Editing a nanobody against a DUF2922 domain

The surface this nanobody covered was a mostly hydrophobic patch where a helix met neighboring strands and loops, with charged and polar side chains along its rim. The target was a DUF2922 domain-containing protein from Secundilactobacillus. Every structure and binding outcome here came from computation, and none was measured.

Target sequence: MNKQVLQLRFKDINGKQHTISITNPKAGLTESTVKKVMEDIAASGLFVKDGVALYATIDGASYVDTTTTKVFEA

Starting nanobody: QVQLQESGGGLVQPGGSLRLSCAASGSIENLVGMGWYRQPPGKQREWVATINIFGMLMYADSVKGRFAISRDNAKNTVYLQMNDLKPEDTAVYYCNARDDDGESWGQGTQVTVSS

Folding the sequences together gives this model.
């Protein structure tokens, strides 16, 4: 069973990292599409916790692939 | 380009509900999000709600808790369920679609909340 996660990494207004994880993302996503969505999230200003904007600047994005290979099932 | 067709507007009493629909067609492969804006009489267009390609939902403070945006991917259609409508919600509602190059707009659908 294969699992893919797209991690969208941001820094908050204080420089601390925060990640949004997208499980089994749509195929065919381009760098420009992912970056544009992240820019929209950062520009929105809507994700504030205790006065701190969580997704203030874009820090990067990565795919994480996990493969599970069965040995047997009971 | 992306073509957008809104429907579902109308006249409703305060406290009532309406559901707006926006069907997208054309070059939809690179959409990053879809949403709704509204233009009240005599005022500038204002943002209402957005659903991005990852399913994150965003709302303006004025509609949070009363409006719900959703998407049917099989129909390429975004909905805005508007509950507990108030006279200040009266506006032309525009569907908006964004891609990595720009935006597309629908023709608008009138929502009037009045006794």
């Amino acid at each position: 069973m294969n699992k893919q996660v797209l991690q969208l990494r941001f820094k908050d207004i204080n420089g601390k990292q925060h990640t949004i994880s997208i499980t089994n993302p749509k195929a065919g996503l381009t760098e420009s599409t992912v970056k544009k969505v992240m820019e929209d999230i950062a520009a929105s200003g809507l994700f504030v916790k205790d006065g701190v904007a969580l997704y203030a600047t874009i820090d990067g994005a990565s795919y994480v692939d996990t493969t599970t290979t069965k040995v047997f099932e009971a | 380009q992306v073509q957008l067709q809104e429907s579902g507007g109308g006249l409703v009493q305060p406290g009532g509900s309406l559901r707006l629909s926006c069907a997208a067609s054309g070059s939809i492969e690179n959409l990053v999000g879809m949403g709704w804006y509204r233009q009240p009489p005599g005022k500038q267009r204002e943002w209402v709600a957005t659903i991005n390609i990852f399913g994150m939902l965003m709302y303006a403070d004025s509609v949070k808790g009363r409006f719900a945006i959703s998407r049917d991917n099989a129909k390429n259609t975004v909905y805005l369920q508007m509950n507990d409508l108030k006279p200040e919600d009266t506006a032309v509602y525009y569907c908006n679609a964004r891609d990595d190059d720009g935006e597309s707009w629908g023709q608008g659908t009138q929502v009037t909340v009045s006794s």

Numbering runs sequentially along each chain, with no antibody scheme. Edits always refer to the binder, and target residues are labeled as such. A script chose the edits, and each mutant was built on and compared with the current lead, initially the starting nanobody.

1. L31P+D99E changed CDR1's L31, which grazed target T33, and CDR3's D99, which grazed target K36. With these edits, the binder was predicted to grip about as well as before, so the lead stayed. Both new residues remained just as peripheral, which probably explained the tolerance.

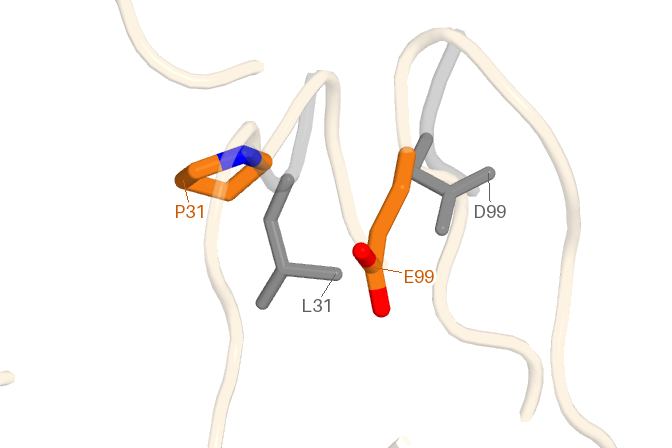
L31P+D99E, with no target residue near enough to draw; close-ups show old side chains in gray, new ones in orange and target residues in blue. In every panel, a dashed line is a polar contact in that particular model; some don't hold up in repeat predictions, and the text doesn't count them.

2. F54I+R98K changed CDR2's F54, nestled against target L6, L8, I22, L29 and V37, and CDR3's R98, which formed a salt bridge with target D40 near the like-charged target K36. Following these edits, the binder was expected to bind far less tightly. No reliable pose emerged. Isoleucine may have filled the hydrophobic pocket poorly, though the lysine's share was unknown.

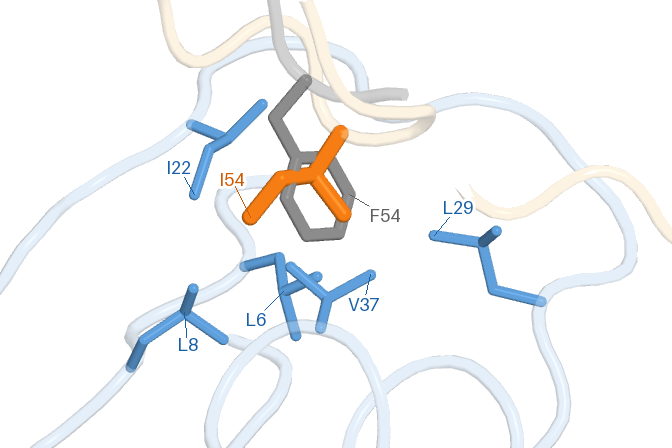
F54I beside target L6, L8, I22, L29 and V37.

3. L31D+I53P replaced L31, at the edge of target T33, and CDR2's I53, which brushed target K26, L29 and V37. With both in place, modelled engagement was far worse than the lead's, and the binder could not be placed with confidence. Proline restricts the backbone and might have distorted the loop carrying F54, but the new charge could also have contributed.

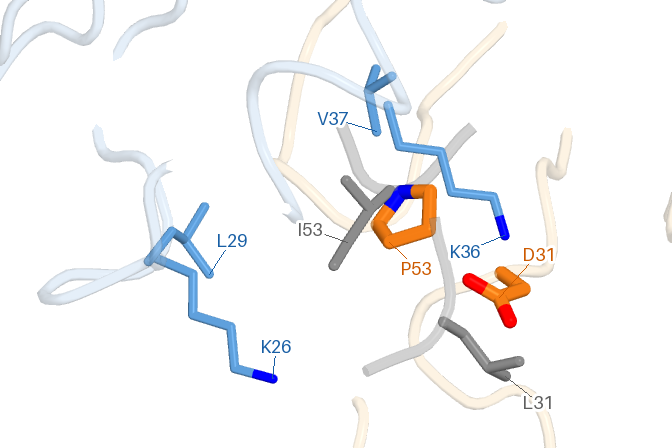
I53P and L31D with target K26, L29, K36 and V37.

4. E29K+V32T altered CDR1, where E29 skimmed target K26 and V32 rested on target K36 and V37. With this pair, the predicted grip was about the same, and the lead stood. Binder K29 made no consistent contact, while T32 kept valine's partners, plausibly because threonine has nearly the same branched shape.

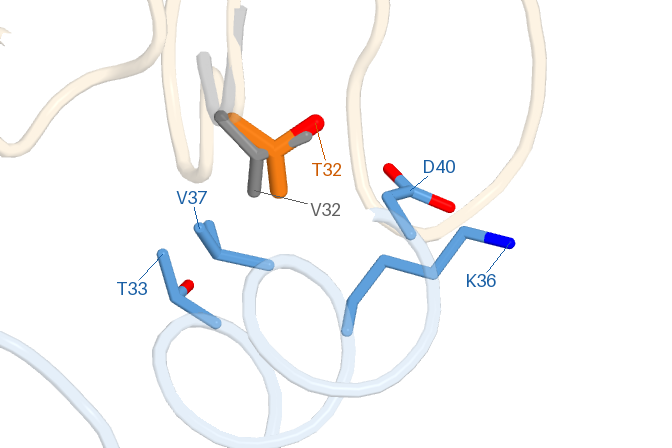
V32T near target T33, K36, V37 and D40.

5. V32Y+F54M changed V32, on the target helix at K36 and V37, and F54, in the pocket. Following these edits, the binder was predicted to bind less tightly. Its position became uncertain. Tyrosine may have crowded the helix, or flexible methionine may have been a poor substitute for a flat ring.

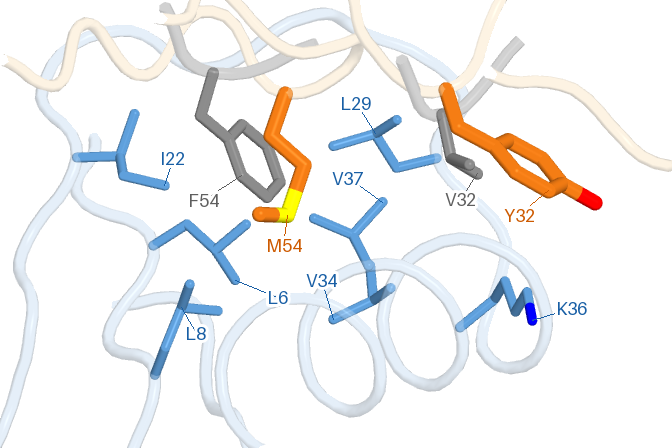
F54M and V32Y with target L6, L8, I22, L29, V34, K36 and V37.

6. L57V+D99Q changed CDR2's L57, which had no regular target contact, and D99, at the fringe of target K36. With both in place, the target was predicted to be engaged better, and this became the current lead. Neither position gained contacts, but binder D100 added a hydrogen bond to target T33. A small loop adjustment was possible, though neither edit could be credited alone.

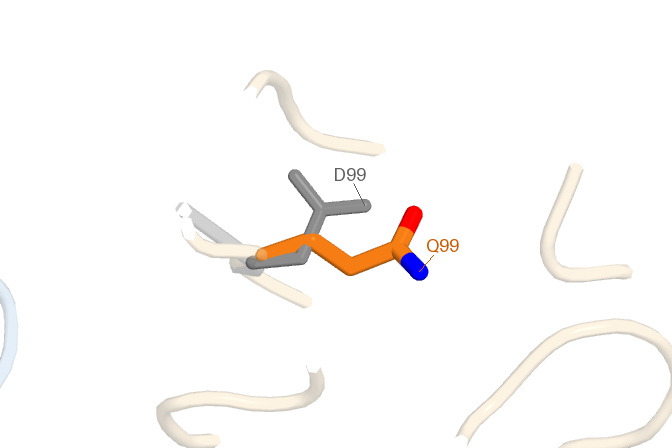
D99Q, with no target residue close enough to draw.

7. F54L+M58L replaced the pocket's F54 and CDR2's M58, which lay against target L46 and F47. With these edits, the computed grip was worse. Both leucines kept the old partners and binder I53 settled onto target L29, but binder M56 lost target F47 and D100 lost its bond to target T33. Touching the same residues apparently did not guarantee an equally good fit.

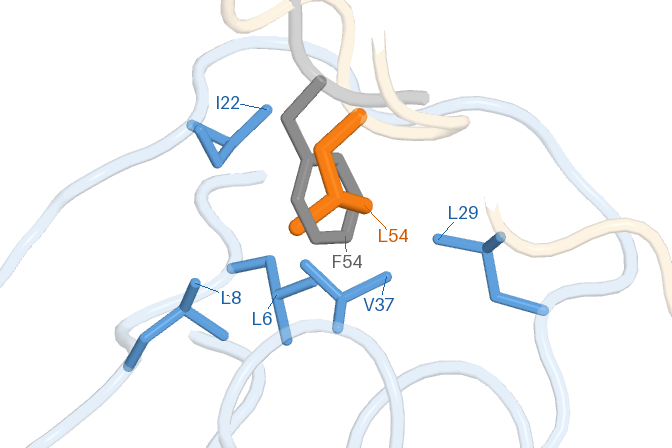
F54L among target L6, L8, I22, L29 and V37.

8. V32M+N52L changed V32, against target K36 and V37, and CDR2's N52, also against target V37. Following these edits, the binder was expected to bind far less tightly. No dependable pose was found. Both positions faced the same stretch of helix, so the added bulk may have had nowhere to go.

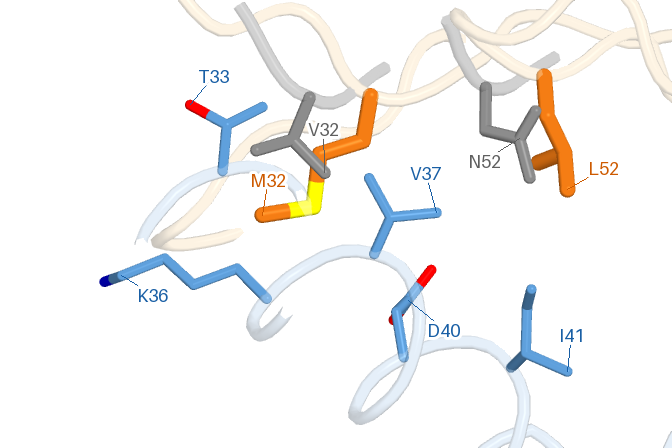
V32M and N52L facing target T33, K36, V37, D40 and I41.

9. F54Y+D100S changed the pocket's F54 and CDR3's D100, which leaned on target S32 and hydrogen-bonded to target S32 and T33. With both in place, predicted engagement was far worse than the lead's, with no trustworthy placement. Tyrosine would bring a hydroxyl into hydrophobic surroundings, and serine lacks aspartate's charge and reach. Either could have been responsible.

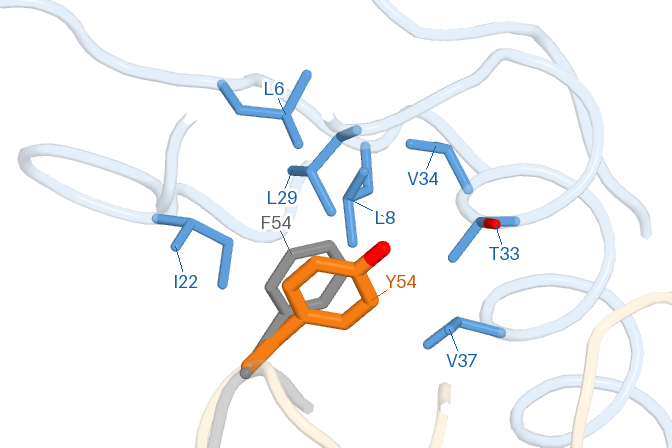
F54Y laid onto the earlier design's pose, with target L6, L8, I22, L29, T33, V34 and V37.

10. N30D+V32I changed CDR1's N30, which just reached target T33, and V32, on target K36 and V37. With these edits, the binder was predicted to grip worse. Binder D30 had no stable contact, while I32 kept valine's partners and added target T33. The contacts did not explain the decline.

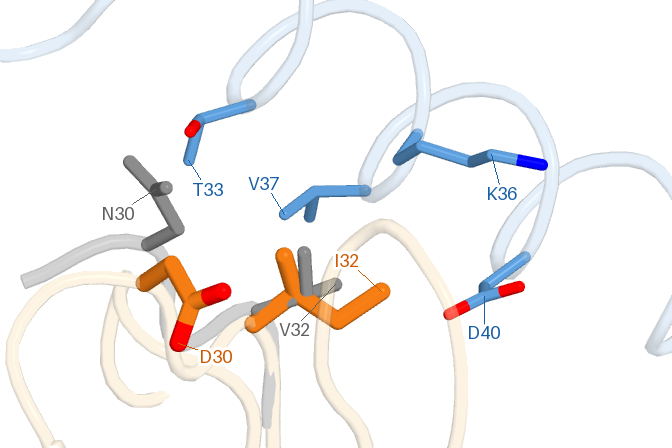
V32I and N30D with target T33, K36, V37 and D40.

11. V32A+F54L shrank both V32, on target K36 and V37, and F54, in the pocket. Following these edits, modelled binding was less tight. Binder A32 lost target V37, while L54 kept the pocket contacts. Binder I53 gained target L29 and T33, and M56 traded target F47 for I22. The smaller side chains probably filled the interface less well, and this echoed the earlier F54L mutant without isolating that edit.

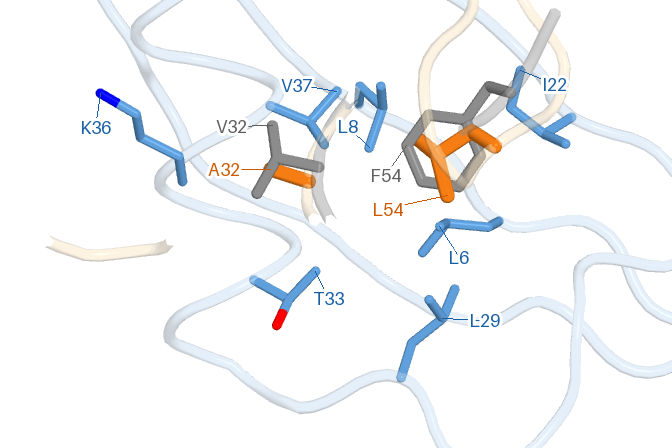
F54L and V32A with target L6, L8, I22, L29, T33, K36 and V37.

12. N52S+D100R replaced N52, against target V37, and D100, bonded to target S32 and T33. With both in place, the target was predicted to be engaged far worse, and no convincing pose remained. Arginine would put a long, positive side chain near target K36 and the start of the helix, where a negative charge generally fits better. Serine might also have left a gap.

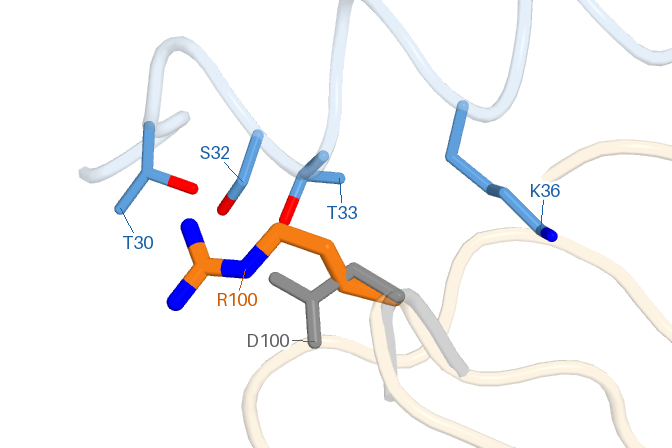
D100R laid onto the earlier design's pose, with target T30, S32, T33 and K36.

13. M34V+Y59D changed CDR1's M34, which made no consistent target contact, and CDR2's Y59, which grazed target L46. With these edits, the predicted grip improved, making this the current lead. The new residues stayed just as remote, but binder I53 and D100 now pressed on target T33, and R98 no longer sat close to target K36. Meanwhile binder M56 lost target F47, and D100 lost its hydrogen bond to target S32. The benefit looked indirect, perhaps a slight reseating of the loops.

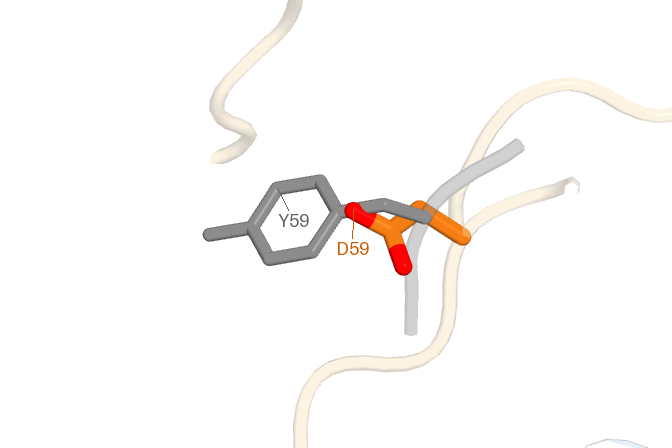
Y59D, with no target residue near enough to draw.

14. N30D+Q99D changed N30, by now hydrogen-bonded to target K26, and Q99, which brushed target K36. Following these edits, the binder was expected to bind about as tightly as the lead, which was kept. Binder D30 formed a salt bridge with target K26, and D99 remained marginal. An exposed salt bridge competes with water, which may be why this one brought no evident gain.

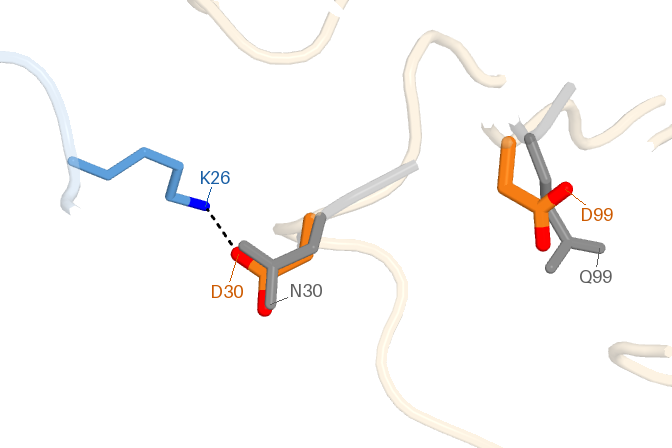
N30D and Q99D, with target K26.

15. N30L+V32I changed N30, bonded to target K26, and V32, which now rested on target T33, K36 and V37. With both in place, computed engagement roughly matched the lead's, so neither was kept. Binder L30 lay against target K26, while I32, I53 and D100 stopped packing against target T33. Binder M56 regained target F47 and D100 its bond to target S32, but framework R71 approached the like-charged target K26. Gains and losses may have canceled.

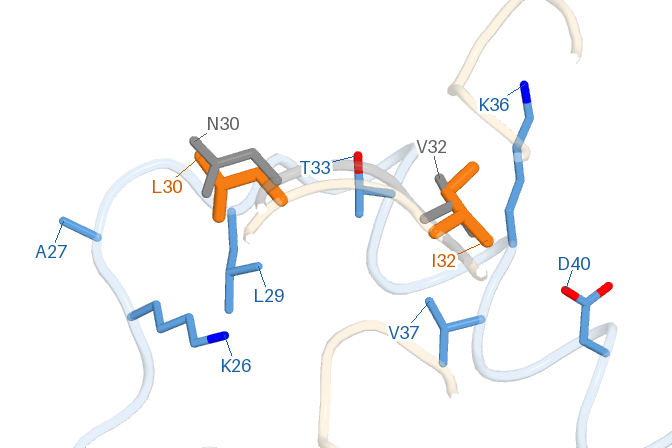
V32I and N30L with target K26, A27, L29, T33, K36, V37 and D40.

16. I53S+R98K changed I53, now against target K26 and T33, and R98, paired with target D40. With these edits, the binder was predicted to grip far worse. Binder K98 kept the salt bridge, but S53 only skimmed target L29, T33 and V37. Binder N30 gained a hydrogen bond to the backbone of target A27, and F54 reached target V34. Lost hydrophobic bulk at binder position 53 seemed the likelier cause.

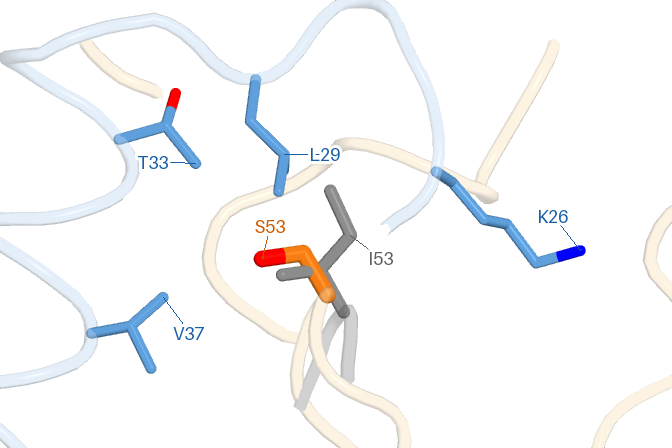
I53S with target K26, L29, T33 and V37.

17. N30M+R98K changed N30, hydrogen-bonded to target K26, and R98, the partner of target D40. Following these edits, the binder was predicted to bind more tightly, and it became the current lead. Binder M30 lay across target K26 and G28, K98 held the salt bridge, and D100 gained packing on target S32, although R71 moved near target K26. Methionine plausibly suited the lysine's hydrocarbon stem and the open surface at glycine. Since R98K was tolerated here, F54I and I53S became stronger suspects for the earlier losses.

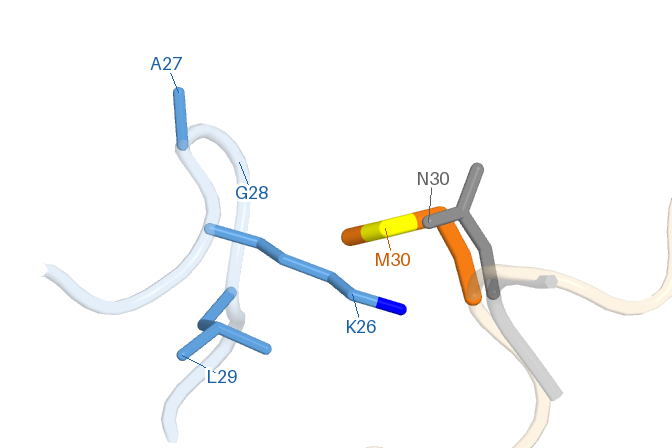
N30M beside target K26, A27, G28 and L29.

18. M30D+M58F replaced M30, on target K26 and G28, and M58, now touching target I41, L46 and F47. With both in place, modelled engagement was far worse than the lead's. Binder D30 formed a salt bridge with target K26 but left G28, and F58 kept methionine's partners. Around target K26, binder I53 moved in while E29 and R71 drew back, and binder K98 pressed closer to target D40. Aspartate at position 30 had been tolerated once, so the rigid ring was suspect, though losing methionine's packing may also have mattered.

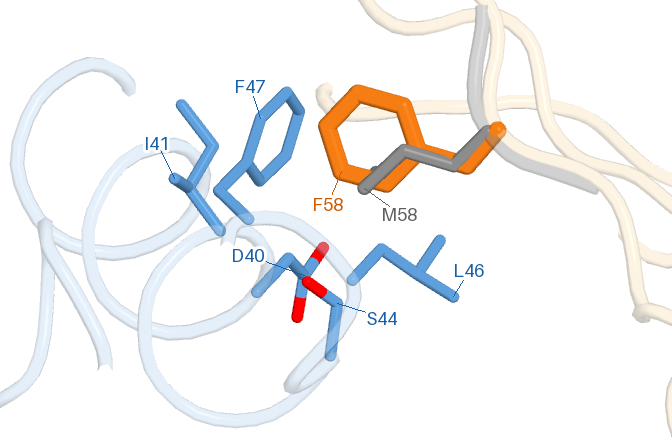
M58F with target D40, I41, S44, L46 and F47.

19. M30I+D100N changed M30, on target K26 and G28, and D100, which hydrogen-bonded to target T30 and T33 and lay against target S32 and T33. With these edits, the predicted grip was far worse. Binder I30 made no lasting contact, N100 bonded to target S32 and T33 without the former packing, and binder V32 lost target T33. Isoleucine's shorter reach and the missing charge at the helix start were both plausible causes.

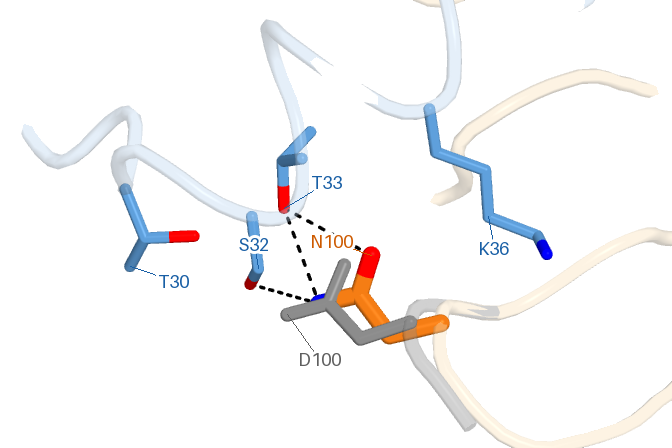
D100N with target T30, S32, T33 and K36.

The best design overall was mutant 17, which carried N30M+M34V+L57V+Y59D+R98K+D99Q. It was predicted to bind far better than the starting nanobody, with a confidently modelled interface.

Final nanobody: QVQLQESGGGLVQPGGSLRLSCAASGSIEMLVGVGWYRQPPGKQREWVATINIFGMVMDADSVKGRFAISRDNAKNTVYLQMNDLKPEDTAVYYCNAKQDDGESWGQGTQVTVSS

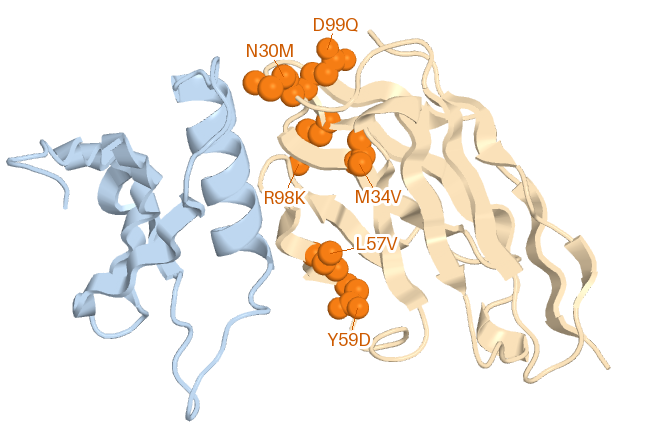
The whole final complex, with the target in pale blue, the binder in pale orange and side chains that differ from the start as orange spheres.

For this target, the predictions favored a hydrophobic center supplied by CDR2. Binder F54 occupied the pocket of target L6, L8, I22, L29 and V37, and every mutant replacing it fared worse, although each carried a second edit. Beside it, binder I53 covered target L29 and T33, M56 covered target I20 and I41, and M58 covered target I41, L46 and F47, with framework W47 also on target L46. Against the helix, the predictions favored compact side chains: binder N52, and valine at position 32, where threonine and, in one mutant, isoleucine were tolerated.

At the rim, they favored a positive residue at binder position 98 for target D40, and aspartate at 100 for target T30, S32 and T33. Target K26 was best served by binder M30 lying along it, with binder E29 providing a salt bridge and a backbone hydrogen bond. Binder positions 34, 57, 59 and 99 made little or no contact, yet their edits accompanied predicted gains.

The changes to avoid, with the caution that all were tested in pairs, were replacing binder F54, N52, M58 or D100, putting proline or serine at 53, and putting alanine, methionine or tyrosine at 32.